Side-chain swaps in a nanobody directed at the Veg protein

The target is the Veg protein, or possibly one domain of it, with this sequence: MVDKLHLQQLKKDIEALKGEKVLIRANKGRKKMIEVEGILENTYSNIFVVKFPIDRECKQYRCVTYTYSDLITNTVEIILCKTNTKVSVM

The modelled site consists mostly of strands and their adjoining loops. The binder is a 117-residue nanobody (VHH), which starts as: QWQLVESGGGLVQAGGSLRLSCTASGFTLSNHNMGWYRQTAGNEREWVAFINKDGLTDYADSVKGRFTISRDNAKNTVYLQMNSLKPEDTAVYYCAAEGKFPEDNSWGQGTPVTVSS

Here is the predicted structure of the unmutated complex.
């Protein structure tokens, strides 16, 4: 974390996406990028929760937790699907 | 093989306490963010508590102030201290090593908790 104001703004930006479809991107090493579409389920003080469909009919979901630090460090990227806009305040 | 084993569940009276344990084998917990989840029949698994590698925590609103997650990296174990238990806390509790995507999470088999009124 470089700046607490950047963290506060990032939290606000993520909170505004609650309920929206998002694309989560992560680099898993060896130049392998993984992208998965999910729904931003909920936000909390230090984490946010994204649910991902695990079947083609989108009837079963699994939650994954992320920290805001994951976004700050670009370990994970989050993109709002409807605008194709990356959410980052670095 | 990565394995997580939960223990410490059981039957308890409302207002009581339980301490759940989650011990890892095949990997070291110190490198992972960890979580506790709970599930009732017919419902999706609900997130309960989170602890990162450095000990930063977060809780679902329904348990905040009553539950405490902690880790003991020397014992390769994560705990959930549940105080002031209510009947609505009745569920199967699952420990997870948090991954970046659903397929990356490691789950335990769960430990049932029943809180009687």
């Amino acid at each position: 974390m470089v700046d607490k104001l950047h963290l506060q703004q990032l939290k606000k930006d993520i909170e505004a996406l609650k309920g929206e479809k998002v694309l989560i991107r992560a680099n898993k090493g060896r130049k392998k990028m993984i992208e998965v579409e999910g729904i931003l389920e909920n936000t909390y003080s230090n984490i946010f929760v994204v649910k991902f469909p695990i079947d083609r009919e989108c009837k079963q979901y699994r939650c994954v937790t992320y920290t805001y630090s994951d976004l700050i460090t670009n370990t994970v990227e989050i993109i709002l699907c409807k605008t194709n806009t990356k959410v980052s305040v670095m | 093989q990565w394995q997580l084993v939960e223990s410490g569940g059981g039957l308890v009276q409302a207002g009581g306490s339980l301490r759940l344990s989650c011990t890892a084998s095949g990997f070291t917990l110190s490198n992972h963010n960890m979580g506790w989840y709970r599930q009732t029949a017919g419902n999706e698994r609900e997130w309960v508590a989170f602890i990162n590698k450095d000990g930063l925590t977060d809780y679902a609103d329904s348990v905040k102030g009553r539950f405490t997650i902690s880790r003991d990296n020397a014992k390769n174990t994560v705990y959930l201290q549940m105080n002031s238990l209510k009947p609505e806390d009745t569920a199967v509790y699952y420990c997870a090593a948090e991954g970046k995507f659903p397929e990356d999470n490691s789950w335990g088999q769960g430990t049932p908790v029943t809180v009687s009124s």

Every structure and binding outcome described here is computed rather than measured. Residues are numbered sequentially along each chain, without an antibody numbering scheme. Each mutant is built on and compared with the parent sequence, meaning the best design so far.

In the starting model, the binder's CDR2 loop and framework Trp47 lie against target Tyr44 to Ile47, Thr65 and Thr67. Its CDR3 loop meets a largely nonpolar target surface that includes Ile24, Ala26, Ile34, Val36, Phe52 and Val64, with Lys28 and Arg62 alongside.

F50Y/D58S changes two CDR2 residues. Phe50 rests on target Ile47, Thr65 and Thr67, while Asp58 hydrogen bonds to the backbone of target Ser45, Asn46 and Ile47. Grafting the pair onto the parent sequence is predicted to loosen its grip greatly. No reliable bound arrangement emerges. Serine may be too short to replace the aspartate's bonds, or the tyrosine hydroxyl may fit poorly, and this mutant cannot separate the two.

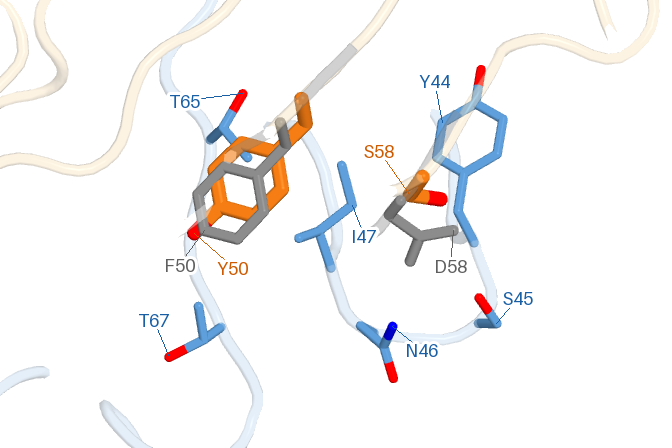
F50Y/D58S beside target Tyr44 to Ile47, Thr65 and Thr67, with old side chains gray, new ones orange and target residues blue. These views use one predicted model apiece and draw its polar contacts as dashes; some don't hold up in repeat predictions, and the text doesn't count them.

E98T replaces a CDR3 glutamate that touches and hydrogen bonds to target Thr65. According to the prediction, this mutant binds better than the parent sequence. Thr98 only grazes target Val64 and Thr65, so new contacts do not explain the gain. Possibly the hydrogen bond does not repay the cost of partly burying a charge. E98T is carried forward.

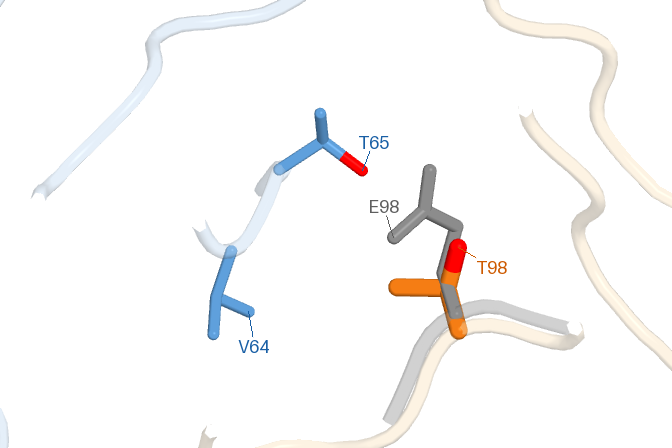
E98T with target Val64 and Thr65.

L56V/P102A alters Leu56 in CDR2, which lies against target Asn46, and Pro102 in CDR3, which contacts target Phe52, Arg62 and Val64. The computed verdict is sharply reduced binding. The nanobody cannot be placed with confidence. Loss of the proline's packing and rigidity is a plausible cause, although the valine may contribute.

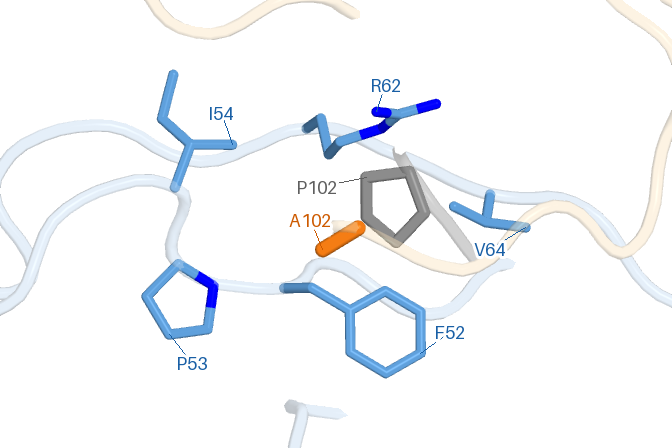
P102A with target Phe52, Pro53, Ile54, Arg62 and Val64.

F101L exchanges the CDR3 ring that spans target Ile24, Ala26, Ile34, Val36 and Phe52. Compared with the parent sequence, it is predicted to reduce affinity. Leu101 reaches only Ala26 and Ile34. Binder Lys100 also trades its contacts with target Ala26 and Asn27 for Thr75 and Val76. Leucine appears too small to cover this nonpolar patch.

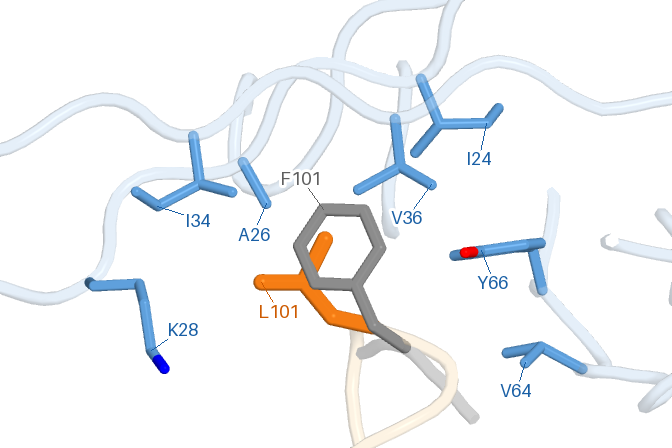
F101L among target Ile24, Ala26, Lys28, Ile34, Val36, Val64 and Tyr66.

N33H changes a CDR1 asparagine in marginal contact with target Thr67. For predicted binding, the swap is very harmful. The model gives no dependable complex, which so light an original contact does not explain. There may be too little room for a histidine ring.

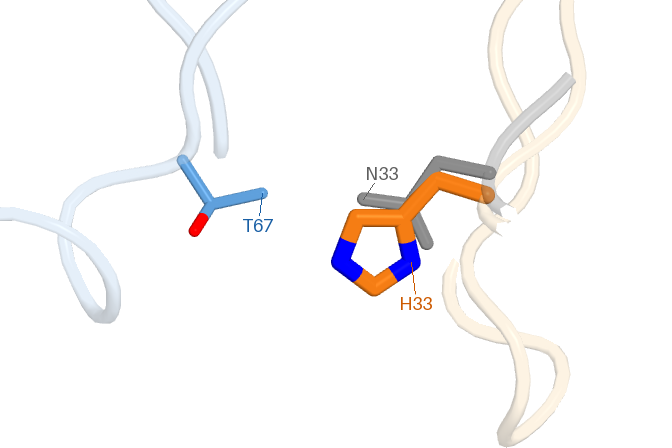
N33H with target Thr67.

D58G/F101N replaces both Asp58, bonded to the backbone of target Asn46 and Ile47, and Phe101 on the target's nonpolar patch. Introducing these swaps into the parent sequence greatly weakens its modelled grip. The binding geometry becomes uncertain. Glycine removes a carboxylate and asparagine puts a polar group in place of an aromatic ring, so either could be responsible.

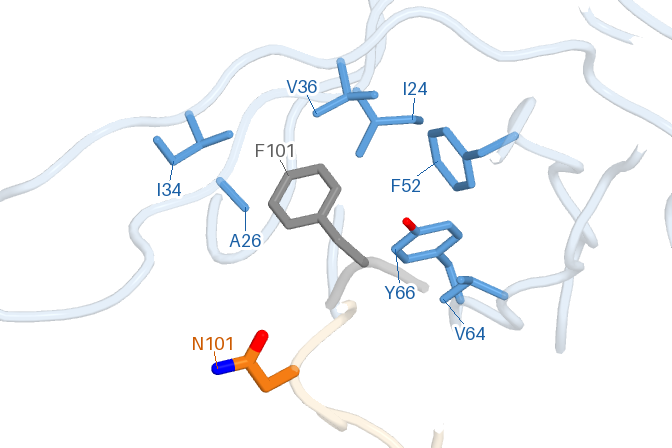
F101N, overlaid on the earlier design's pose, with target Ile24, Ala26, Ile34, Val36 and Phe52.

K100L affects a CDR3 lysine that touches target Ala26, hydrogen bonds to the backbone of target Asn27 and uses its own backbone to bond with target Tyr66. The prediction has this mutant binding better than the parent sequence. Leu100 retains only the Tyr66 bond, so the contacts alone do not account for the improvement. Removing a positive charge near target Lys28 may help. K100L joins E98T in the parent sequence.

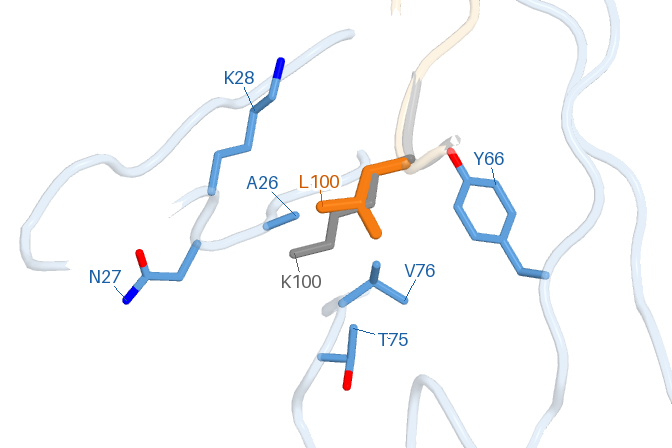
K100L with target Ala26, Asn27, Lys28, Tyr66, Thr75 and Val76.

D104W replaces the CDR3 aspartate that forms a salt bridge with target Lys28. The predicted verdict is much weaker binding. No trustworthy placement is found. Tryptophan cannot pair with the lysine's charge, and its bulk may also disturb the loop.

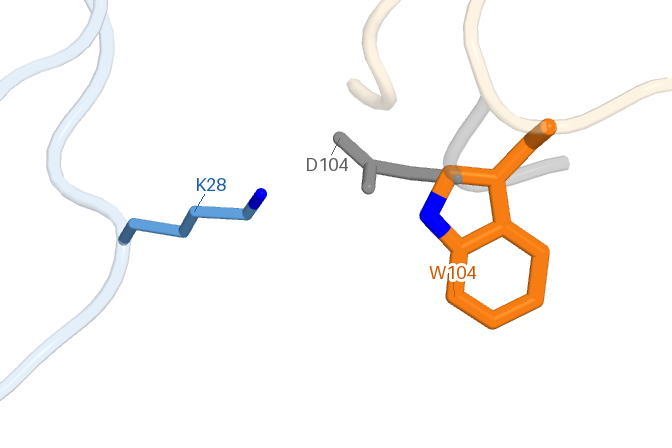
D104W with target Lys28.

F50V puts valine in place of Phe50, which now contacts target Ile47 and Thr67. Relative to the parent sequence, it is expected to lower affinity severely. The model does not settle on a complex. Lost packing may be the cause in this sequence context, although one swap does not establish that the ring is always needed.

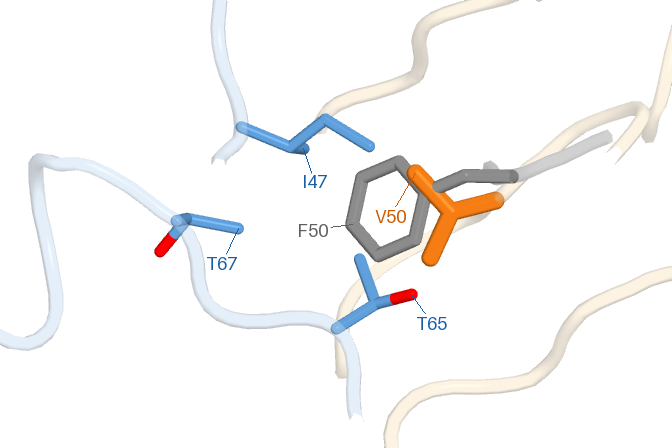
F50V with target Ile47, Thr65 and Thr67.

P102G changes the proline seated against target Phe52, Arg62 and Val64. For modelled binding, this is highly detrimental. The mutant's contacts cannot be assigned reliably. Glycine probably both gives up the ring's packing and makes CDR3 more flexible, which would also fit the result for L56V/P102A.

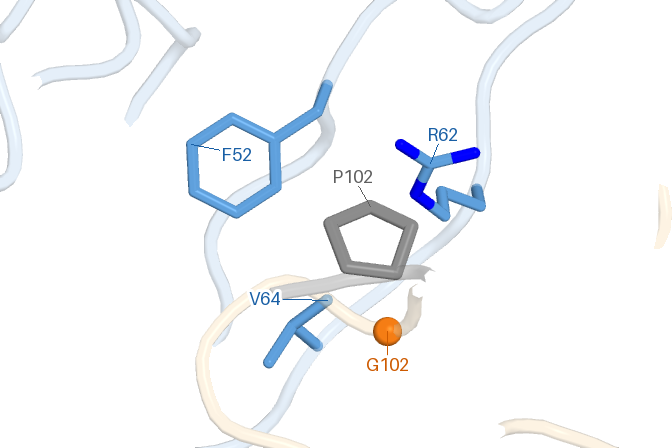
P102G with target Phe52, Arg62 and Val64.

L56D/T98E puts acidic residues at Leu56, now just brushing target Asn46, and Thr98, lightly touching target Val64 and Thr65. Grafting both onto the parent sequence loosens its predicted grip. Asp56 stays in marginal contact, Glu98 regains its hydrogen bond to Thr65, and binder Asp58 adds one to Asn46. However, framework Glu44 and Trp107 lose contact with target Gln60 and Arg62, respectively. The decline agrees with the earlier preference for threonine at position 98, but Asp56 may share the blame.

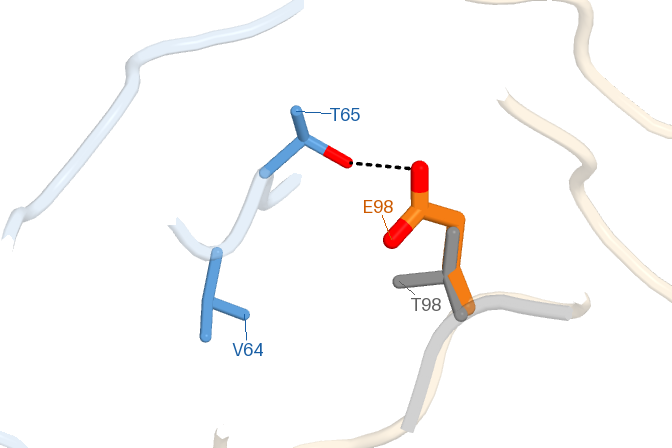
T98E with target Val64 and Thr65.

E103Y replaces a CDR3 glutamate that only just reaches target Lys28. According to the prediction, the mutant binds far worse than the parent sequence. It has no well-defined position on the target. The faint original contact offers little explanation, although attraction between glutamate and lysine can act without close packing.

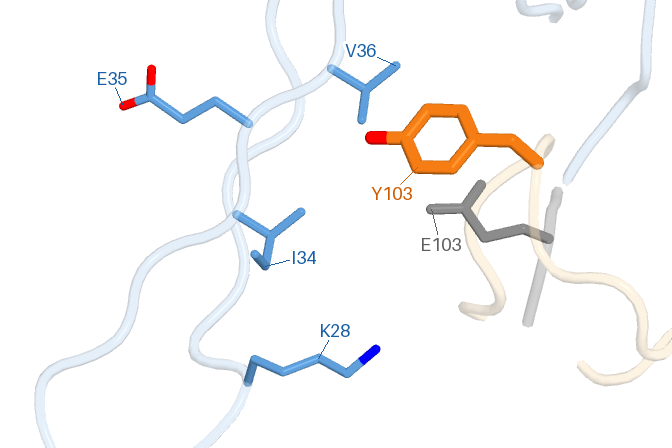
E103Y with target Lys28, Ile34, Glu35 and Val36.

D58R reverses the charge of Asp58, which lies along target Tyr44 to Ile47 and bonds to the backbone of Ser45, Asn46 and Ile47. The computed verdict is greatly reduced binding. No convincing complex results. Backbone NH groups in this target loop probably call for a compact hydrogen-bond acceptor, whereas arginine is a long donor.

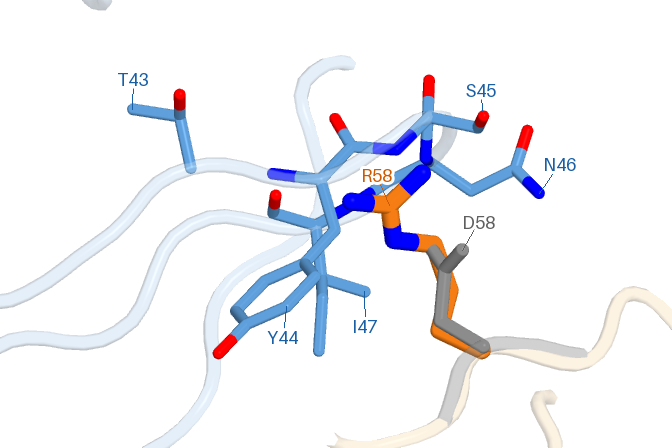
D58R, overlaid on the earlier design's pose, with target Thr43 to Ile47.

E103I places a branched, nonpolar residue at the binder glutamate near target Lys28. Compared with the parent sequence, it is predicted to cut affinity steeply. The bound orientation is unresolved. Since tyrosine and isoleucine differ in shape but fare alike, loss of the negative charge is a reasonable common explanation.

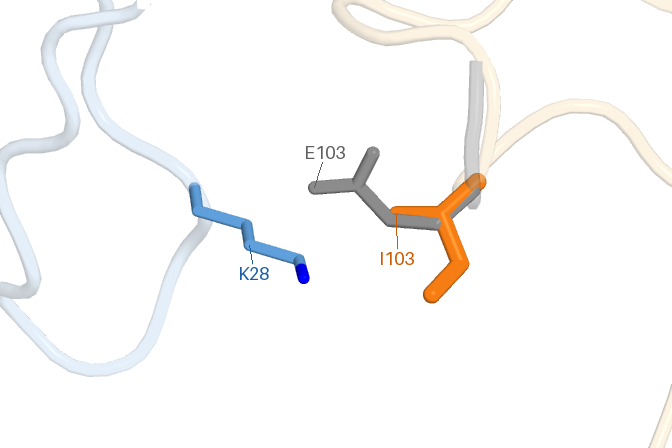
E103I with target Lys28.

D58A leaves a methyl group in place of the aspartate side chain bonded to the backbone of target Ser45 to Ile47. For predicted binding, the swap is strongly harmful. The interface can no longer be modelled with confidence. Alanine adds neither bulk nor positive charge, which suggests that the carboxylate itself matters.

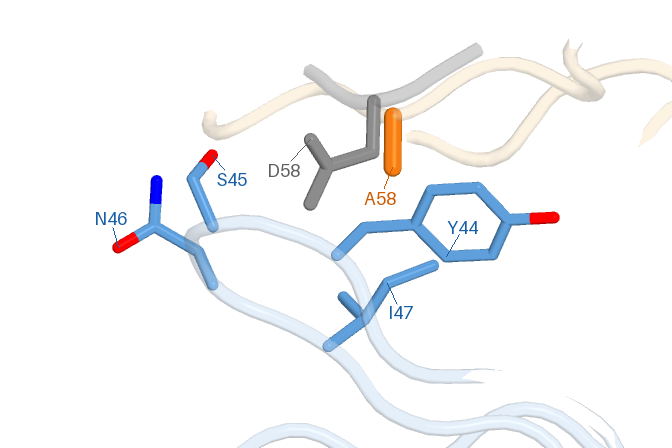
D58A with target Tyr44, Ser45, Asn46 and Ile47.

F101N, here on its own, replaces the ring that contacts target Ile24, Ala26, Lys28, Ile34, Val36 and Phe52. Adding it to the parent sequence is expected to loosen its grip drastically. No credible binding mode appears. A small polar amide seems an even poorer match for this surface than leucine, which at least remains hydrophobic.

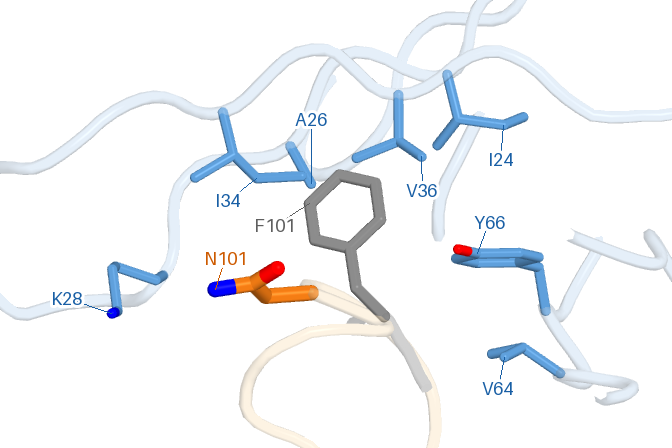
F101N among target Ile24, Ala26, Lys28, Ile34, Val36, Val64 and Tyr66.

Y59L changes a CDR2 tyrosine that skims target Tyr44. According to the prediction, the mutant binds about as well as the parent sequence. Leu59 makes similarly slight contact, and binder Asp58 gains a hydrogen bond to target Asn46. Position 59 appears peripheral, and the swap is not retained.

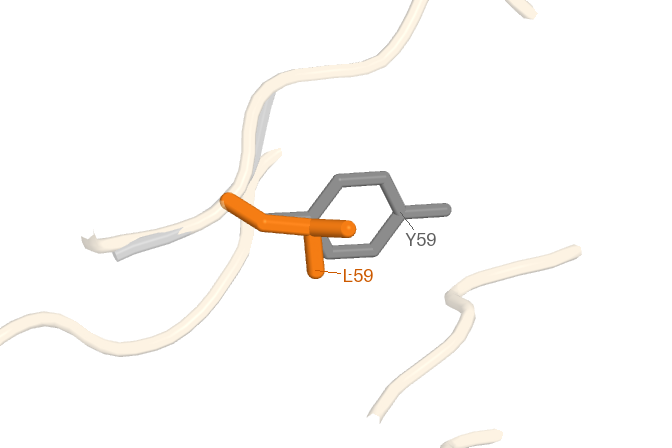
Y59L, with no target residue near enough to be drawn.

F50V/L56S shortens both Phe50, which rests on target Ile47 and Thr67, and Leu56, which grazes target Asn46. The computed verdict is improved binding. Val50 keeps the Ile47 contact, and Ser56 sits against Asn46. Elsewhere in the binder, Asn52 now meets target Thr67, Asp58 adds a hydrogen bond to target Asn46, and Leu100 reaches target Lys28. F50V alone fares far worse in the same parent sequence, so its effect depends on position 56. The two smaller residues may let CDR2 settle differently, but L56S is untested alone. Both swaps are carried forward.

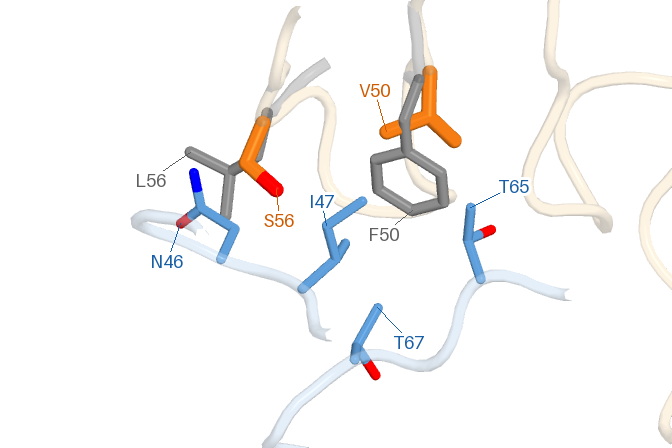
F50V/L56S with target Asn46, Ile47, Thr65 and Thr67.

F101L/E103P alters Phe101 on the target's nonpolar patch and Glu103, which now forms a salt bridge with target Lys28. Against the parent sequence, the pair is predicted to reduce affinity greatly. Leu101 again contacts only target Ala26 and Ile34, the salt bridge disappears, and binder Leu100 leaves Lys28. Hydrogen bonds involving backbone atoms form from Pro103 to target Arg62 and from binder Thr98 and Gly99 to target Thr65, and framework Arg45 no longer lies near the like charge of Arg62. These gains apparently fail to offset the lost packing and charge pairing, though each swap's share is unknown.

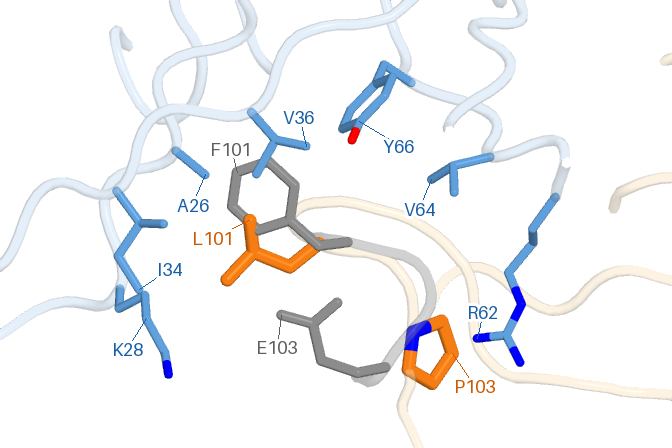
F101L/E103P with target Ala26, Lys28, Ile34, Val36, Arg62, Val64 and Tyr66.

The best design in the series is F50V/L56S/E98T/K100L. It is predicted to bind far better than the starting nanobody, and its interface is modelled with confidence. Its sequence is: QWQLVESGGGLVQAGGSLRLSCTASGFTLSNHNMGWYRQTAGNEREWVAVINKDGSTDYADSVKGRFTISRDNAKNTVYLQMNSLKPEDTAVYYCAATGLFPEDNSWGQGTPVTVSS

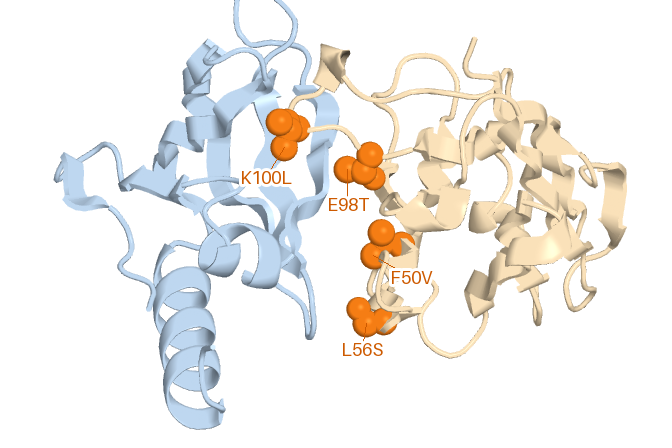
The final complex, with the target pale blue, the binder pale orange and side chains that differ from the start as orange spheres.

Against this target, the predictions favor a binder held by both CDR2 and CDR3. In CDR2, they favor aspartate at position 58, accepting hydrogen bonds from the backbone of target Ser45 to Ile47. In CDR3, they favor the broad ring of Phe101 on the target patch around Ile24, Ile34 and Val36, the rigid Pro102 against target Phe52, Arg62 and Val64, and acidic residues at 103 and 104 facing target Lys28. Framework Glu44, Trp47 and Trp107 also make contact, but no mutant tests them.

Around this core, the models prefer uncharged threonine to glutamate at binder position 98 and leucine to lysine at 100, even though each gives up a hydrogen bond. Valine at 50 is favored only when paired with serine at 56, and position 59 accepts either tyrosine or leucine. The predictions argue against removing the carboxylates at 58, 103 or 104, making 101 smaller or polar, replacing Pro102 with a more flexible residue, or putting histidine at 33.